# Fitting a minibinder to a Haloferax manganese transport regulator

The binder covers a mostly helical surface of the Haloferax manganese transport regulator, where a patch of phenylalanines and leucines lies beside a rim of polar and charged side chains. All structures and binding effects described here are computed predictions, not laboratory measurements.

Target: MEDAVVGIYRLQETTGERVSTSELAAELDVEPPSVSSIFSRLTDRGLIDREPHRPVALTESGREVALRLVRNHRLLETFLVECLGYGWGEVHDECDRLEHHVSRRFTTSLESFLSNPKADPHGDPIPDANLDVPTEREMVHLDTVDEDTTVTIQRILAGDRETLEYLASRGLEPGDTITVEERTPIGLLVVSTATGQPRLPTETARQIICSSK

Starting binder: MSRKERIFSEFARIVARVYLGDLDDGDVTEESFEEAFRKGLRFPVFRKYYEKYPEIFREAFRRYVFGQ

Structure prediction before any mutation:
């Protein structure tokens, strides 16, 4: 139930669009009939806005539920990475398990202890105590950045451990400044980092969110 | 208790609850505590936490197991 609400939130955060049965099924790694049952239960609780055979969106109540869990998750990730020595590529699954078991009181104390972080180790914005999400400005996907353009990595959308660990090993983390050197005709993006010149498939570059500054 | 110790103690209790569940509702002994603690160390979060903050983690886990 809660995982579905968060899944819908994440999909809408990425696309800005309503969420189909097939998109949520893929996000949750479940079969489409399971999603139809989930949508019915979420509708009965007033958490999604649904019309038959059409994509859904979170209601304001659904957004509040999602944001509370997202806040828990992203604060926990920050804590595990900064204080317990987790690598940013290994932390996501641990926080998925823990996010359901933290109180508002603990989360508020944790936020203060961490000095009120605005983003987690992946660059994902952390909702504050009022569930307001920091505004992102002038963000583009790395695969759309022109050659000879320097950008700063702000967020990594890829969630899998292997991809995240590879990117970190190549100097491609939130906060890193990189320059696009070449866009090859065979679908590779060549970038210069502080430590080298990695080559990224276009598909991978699409998962990296950057700003011009 | 410092702010750091409070945060870490509460987190240790959360981790214990999530990964070990209810330990029992009967009498807890030092032997059963050590067994539960050993089982917990199979999980990465327990090991990383114990390695970084052994005294804080162990004391918080003891309080959770003995119902304090």
């Amino acid at each position: 139930m809660e995982d579905a609400v968060v899944g819908i939130y994440r999909l809408q955060e990425t696309t800005g669009e309503r969420v189909s049965t097939s998109e949520l099924a893929a996000e949750l790694d479940v079969e489409p009939p399971s999603v139809s049952s989930i949508f019915s239960r979420l509708t009965d609780r007033g958490l999604i806005d649904r019309e038959p055979h059409r994509p859904v969106a979170l209601t304001e109540s659904g957004r509040e539920v999602a944001l509370r869990l997202v806040r828990n998750h992203r604060l926990l990730e920050t804590f595990l990475v900064e204080c317990l020595g987790y690598g940013w590529g290994e932390v996501h699954d641990e926080c998925d398990r823990l996010e359901h078991h933290v109180s508002r009181r603990f989360t508020t104390s944790l936020e203060s202890f961490l000095s009120n972080p605005k983003a987690d180790p992946h660059g994902d914005p952390i909702p504050d105590a009022n569930l307001d999400v920091p505004t992102e400005r002038e963000m583009v996907h790395l695969d759309t950045v022109d050659e000879d353009t320097t950008v700063t990595i702000q967020r990594i959308l890829a969630g899998d451990r292997e991809t995240l660990e590879y990117l970190a090993s190549r100097g491609l983390e939130p906060g890193d400044t990189i320059t696009v050197e070449e866009r090859t005709p065979i679908g590779l993006l060549v970038v210069s980092t502080a430590t080298g010149q990695p080559r990224l498939p276009t598909e991978t570059a699409r998962q990296i969110i950057c700003s011009s500054k | 208790m410092s702010r750091k110790e409070r945060i870490f103690s509460e987190f240790a209790r959360i981790v214990a609850r999530v990964y070990l569940g209810d330990l029992d509702d009967g009498d807890v002994t030092e032997e059963s505590f050590e067994e539960a603690f050993r089982k917990g160390l199979r999980f990465p979060v327990f090991r990383k936490y114990y390695e970084k903050y052994p005294e804080i983690f162990r004391e918080a886990f003891r309080r959770y197991v003995f119902g304090q």

The binder has 68 residues, so every higher residue number below belongs to the target and all others belong to the binder. Each mutant is made from, and compared with, the current lead, the best design so far.

## The polar rim and the hydrophobic patch

Is the mutant with P to E at position 44 and F to L at position 61 a weaker or stronger partner for the target?

Result: Stronger, by prediction, and both mutations are carried forward. In helix 3, P44 only grazes target Y86 and E94, whereas E44 rests against Y86, despite the like charge of nearby E90. Position 61, in helix 4, makes no lasting target contact with either side chain. The new packing may help, but neither mutation is tested alone.

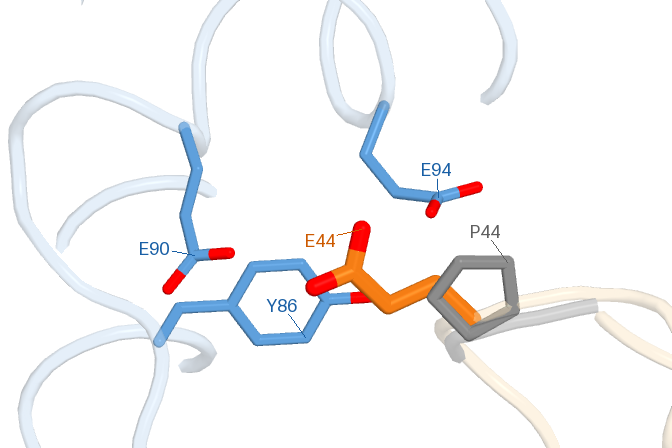
P to E at position 44 beside target Y86, E90 and E94, with the old side chain gray, the new one orange and target residues blue. Dashes in these pictures mark polar contacts in a single prediction; the text goes by what most predictions agree on, which may be fewer bonds.

Does the mutant with F to Y at position 11 and K to R at position 48 outperform the current lead?

Result: No, its predicted binding is far worse. In helix 1, Y11 keeps the contacts of F11 with target F79, L80, L84, L98 and F106, but burying a hydroxyl among them is probably costly. R48 retains the salt bridge to E90 and adds a hydrogen bond to the G85 backbone, while binder V45 loses its backbone hydrogen bond to Y86.

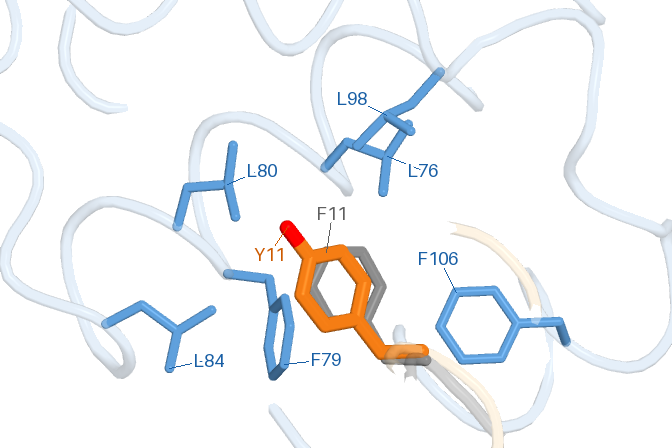
F to Y at position 11 among target F79, L80, L84, L98 and F106.

Is the mutant with I to R at position 7, I to Y at 14, E to V at 44 and K to F at 52 worth pursuing?

Result: No, it is predicted to bind far worse. It cannot be placed reliably, so its contacts are unknown. I7 sits among target F79, L110 and F113 in the current lead, an oily setting that plausibly rejects a charged arginine.

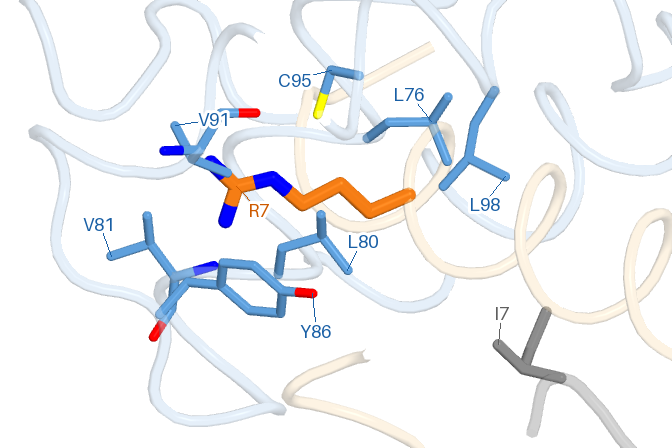
I to R at position 7, overlaid on the earlier design's pose, with target L76, L80, Y86 and L98.

Would K to F at position 4, F to M at 8, I to L at 14 and Y to W at 53 count as affinity-maturing?

Result: No, together they sharply erode predicted affinity. F4 keeps the contact with target F113, but position 8 trades F79 and F113 for L84, and position 14 trades F106 for L98. The loop residue W53 adds Y86. Losing contact with the target's phenylalanines may outweigh these additions.

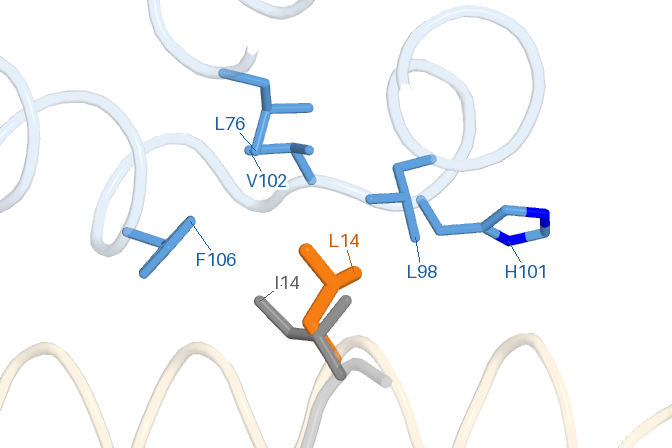
I to L at position 14 near target L98, H101, V102 and F106.

## The start of helix 1 and the face of helix 3

Claim: the mutant with R to E at position 3 and K to R at position 39 binds about as well as the current lead. True or false?

Result: True, the two are predicted to bind about equally, and the lead stays. Position 3 lies against target F113 with either charge, suggesting that charge matters little there. Position 39, in helix 2, remains out of steady contact.

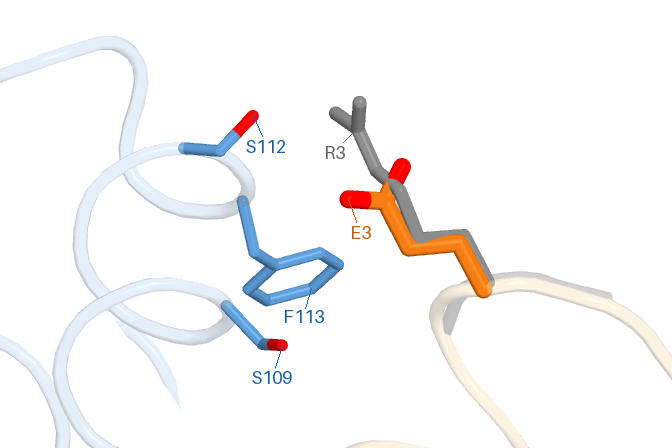
R to E at position 3 near target S109, S112 and F113.

Do K to F at position 4 and E to P at position 44 make a weaker or stronger partner?

Result: Weaker, the prediction suggests. F4 reaches target F79 as well as F113, but proline gives up the packing of E44 against Y86. That loss may contribute, though the phenylalanine could also be responsible despite its added contact.

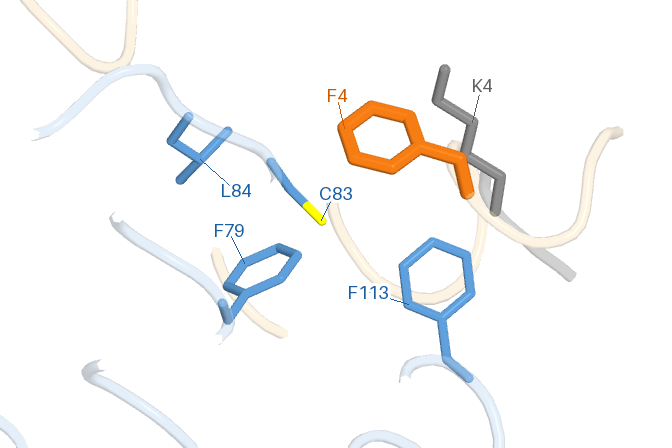
K to F at position 4 near target F79, C83, L84 and F113.

Does the mutant with R to A at position 3 and K to R at position 48 outperform the current lead?

Result: No, they are predicted to perform alike, and neither mutation is kept. A3 lets go of target F113, while R48 again bonds to the G85 backbone and pairs with E90. Since arginine is tolerated here, Y11 becomes the likelier cause of the large drop when those two appear together.

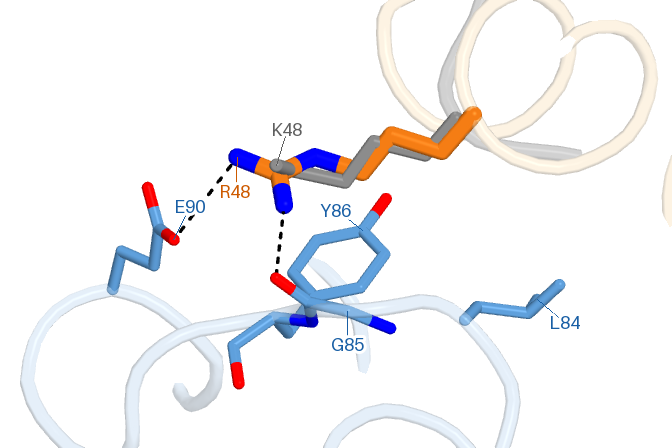
K to R at position 48 beside target G85, Y86 and E90.

## The end of helix 1 and the polar rim

Is the mutant with R to H at position 3, V to A at 18, Y to N at 19 and E to Y at 44 worth pursuing?

Result: No, its computed binding is much worse. A18 keeps target H101 but loses R97 and L98, and N19 loses the tyrosine's hydrogen bond to E94 and its packing against R97. H3 still meets F113, and Y44 gains a hydrogen bond to E90. The shorter side chains probably leave this end of helix 1 poorly anchored.

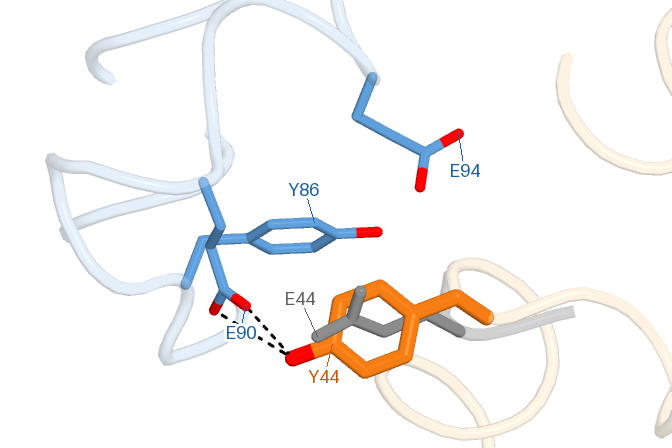
E to Y at position 44 beside target Y86, E90 and E94.

Would Y to Q at position 19 with K to N at position 48 be an affinity-maturing change?

Result: No, predicted affinity falls steeply. Q19 holds neither target E94 nor R97, and neutral N48 replaces the E90 salt bridge with a hydrogen bond to Y86. New contacts from binder F43, E44 and V45 apparently cannot make up for these losses along the rim.

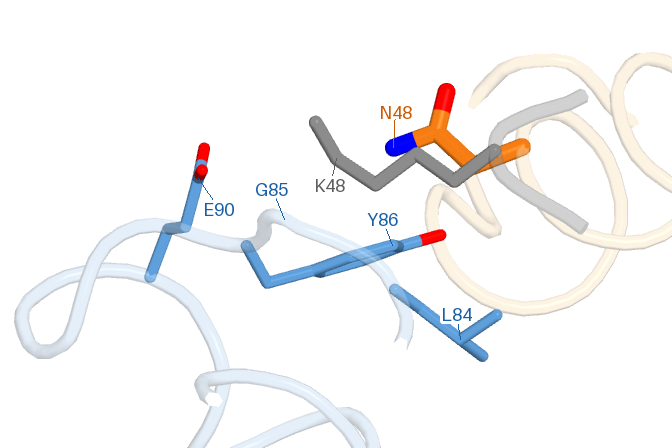
K to N at position 48 beside target G85, Y86 and E90.

Claim: I to V at position 14 and V to Y at position 18 leave binding about equal. True or false?

Result: False; the mutant is expected to bind worse. The smaller V14 no longer reaches target F106. Y18 keeps the valine's partners, but neighboring Y19 stops packing against R97, perhaps through crowding.

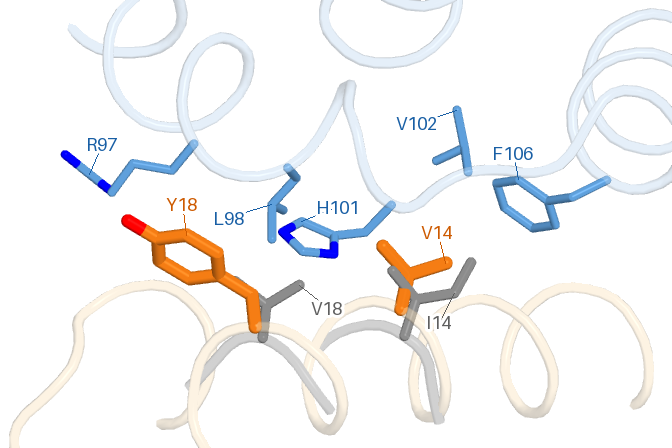
I to V at position 14 and V to Y at position 18 near target R97, H101 and F106.

## Helix 1 across the patch

Is the mutant with F to H at position 11, R to E at 17, Y to D at 19 and K to M at 48 a weaker or stronger partner?

Result: Far weaker, by prediction. No dependable bound arrangement emerges, so only the old contacts offer clues. Histidine would bring polarity into the hydrophobic patch, D19 could repel target E94, and methionine cannot form a salt bridge with E90.

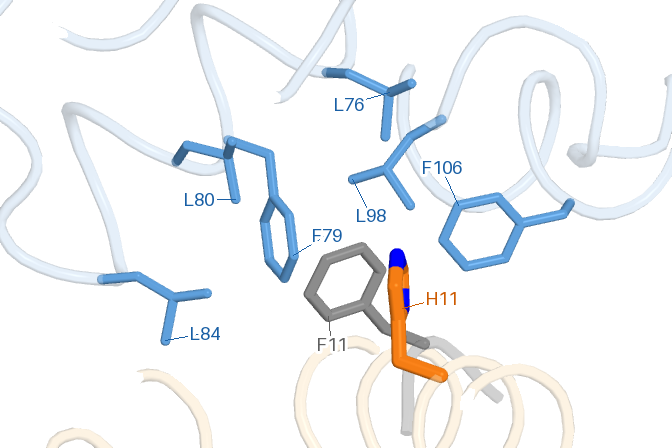
F to H at position 11, overlaid on the earlier design's pose, among target F79, L80, L98 and F106.

Does the mutant with I to M at position 7, F to L at 8, E to W at 10 and K to R at 52 outperform the current lead?

Result: Yes, it outperforms in predicted binding and becomes the current lead. Flexible M7 adds target F106 to the isoleucine's contacts, L8 keeps F79 but loses F113, and W10 spreads over R105, F106 and S109. R52 and Y53 both gain hydrogen bonds to the C83 backbone, although R17 loses its bond to the H101 backbone. Broader packing and the new bonds may both contribute.

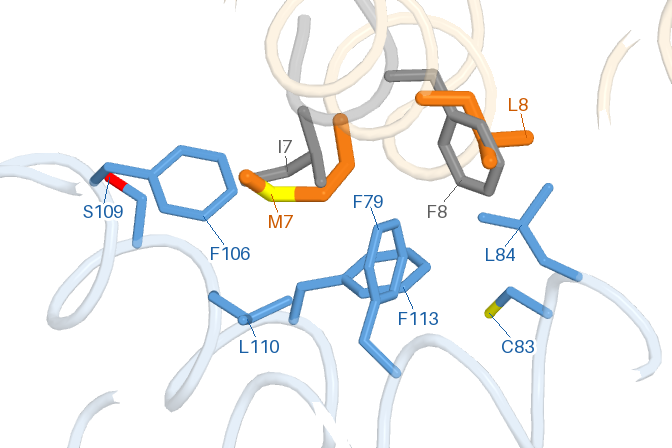
I to M at position 7 and F to L at position 8 near target F79, F106 and F113.

Is the mutant with L to F at position 8, E to P at 44, Y to L at 49 and R to K at 52 worth pursuing?

Result: Not for binding, which is predicted to stay about the same, so the lead stands. F8 adds target C83 and L84, and L49 keeps L84, while the bonds to C83 vanish and P44 only brushes Y86. Gains may offset losses, but neither E44 nor R52 looks indispensable.

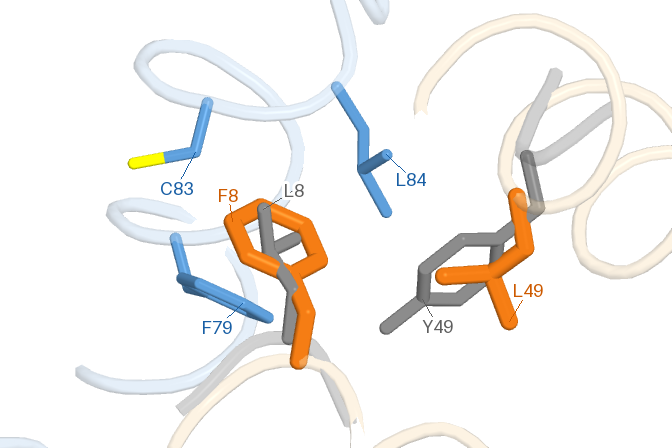
L to F at position 8 and Y to L at position 49 near target F79, C83 and L84.

Would M to E at position 7, V to I at 18, Y to W at 19 and K to E at 48 mature affinity?

Result: No, they greatly erode computed affinity. The mutant's placement is too uncertain to assign contacts. Judging from the current lead, E7 would bury a charge among the target's phenylalanines, and E48 would turn attraction to E90 into repulsion.

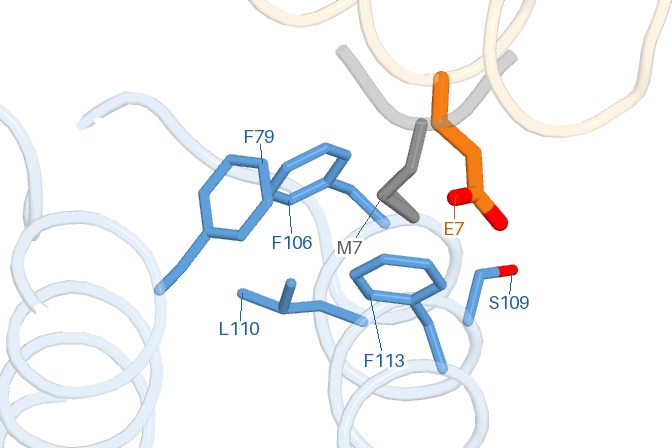
M to E at position 7, overlaid on the earlier design's pose, among target F79, F106, L110 and F113.

## The flanks of helix 1

Claim: the mutant with W to E at position 10 and A to F at position 12 binds about as well as the current lead. True or false?

Result: False; it is predicted to bind better, and both mutations are kept. E10 touches only target F106, and F12 has no stable target contact, so their own contacts do not explain the gain. Helix 1 may settle differently, since I14 regains H101, V15 meets L98 and Y19 forms a hydrogen bond to R97.

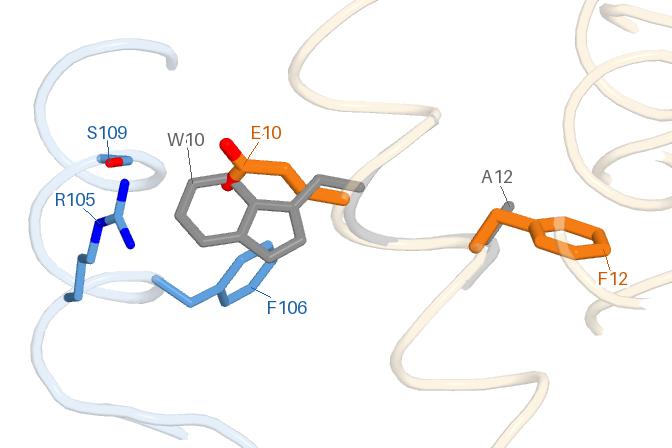
W to E at position 10 and A to F at position 12, with target R105, F106 and S109.

Do R to E at position 3, V to A at 18, D to P at 24 and D to S at 27 make a weaker or stronger partner?

Result: Weaker, according to the prediction. A18 loses target R97, and loop positions 24 and 27 have no steady target partner before or after. The K48 salt bridge to E90 and the V45 backbone bond to Y86 also disappear, suggesting a looser hold on the rim.

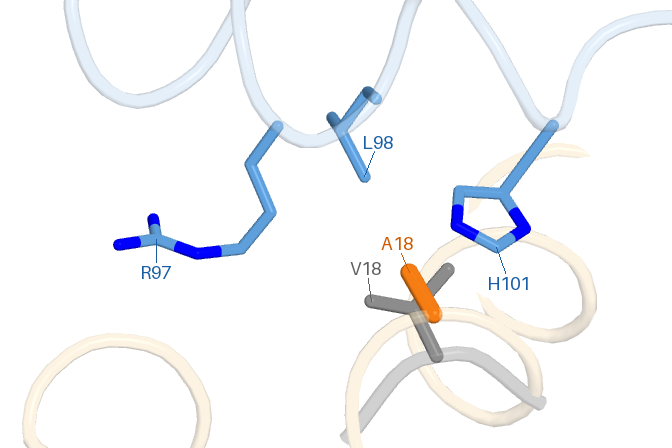
V to A at position 18 beside target R97, L98 and H101.

Does the mutant with E to W at position 10 and E to Y at position 35 outperform the current lead?

Result: No, their modelled binding is alike, and the lead is unchanged. W10 adds target R105, while position 35, in helix 2, stays off the interface. This apparent indifference at position 10 hints that F12 lies behind the earlier gain, though no mutant isolates it.

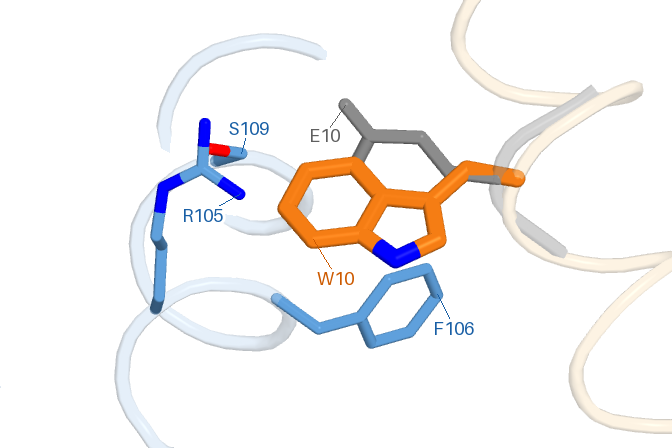
E to W at position 10 near target R105, F106 and S109.

## What this surface wants

The best design overall carries I to M at position 7, F to L at 8, A to F at 12, P to E at 44, K to R at 52 and F to L at 61. It is predicted to bind far better than the start, with a confidently modelled interface.

Final binder: MSRKERMLSEFFRIVARVYLGDLDDGDVTEESFEEAFRKGLRFEVFRKYYERYPEIFREALRRYVFGQ

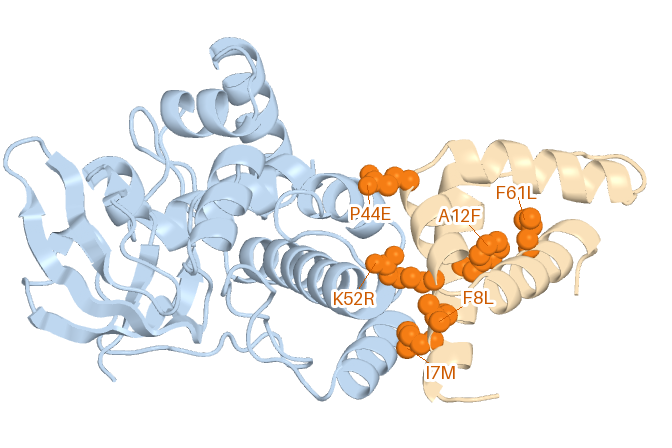
The final complex, with the target pale blue, the binder pale orange and side chains that differ from the start as orange spheres.

The predictions favor a nonpolar stripe along helix 1: methionine at 7 against target F79, L110 and F113, phenylalanine at 11 in the middle of the patch, isoleucine at 14 reaching F106, and valine at 18 against R97 and H101. At the rim, they favor tyrosine at 19 to bond with E94 and R97, and lysine or arginine at 48 to pair with E90. Binder positions 49, 52 and 53 cover target L84, while positions 3 and 10 appear to accept quite different side chains.

They disfavor charge at 7, polar groups at 11, shorter side chains at 14, 18 or 19, and loss of the positive charge at 48. Every mutant combines several mutations, so each of these preferences remains an inference.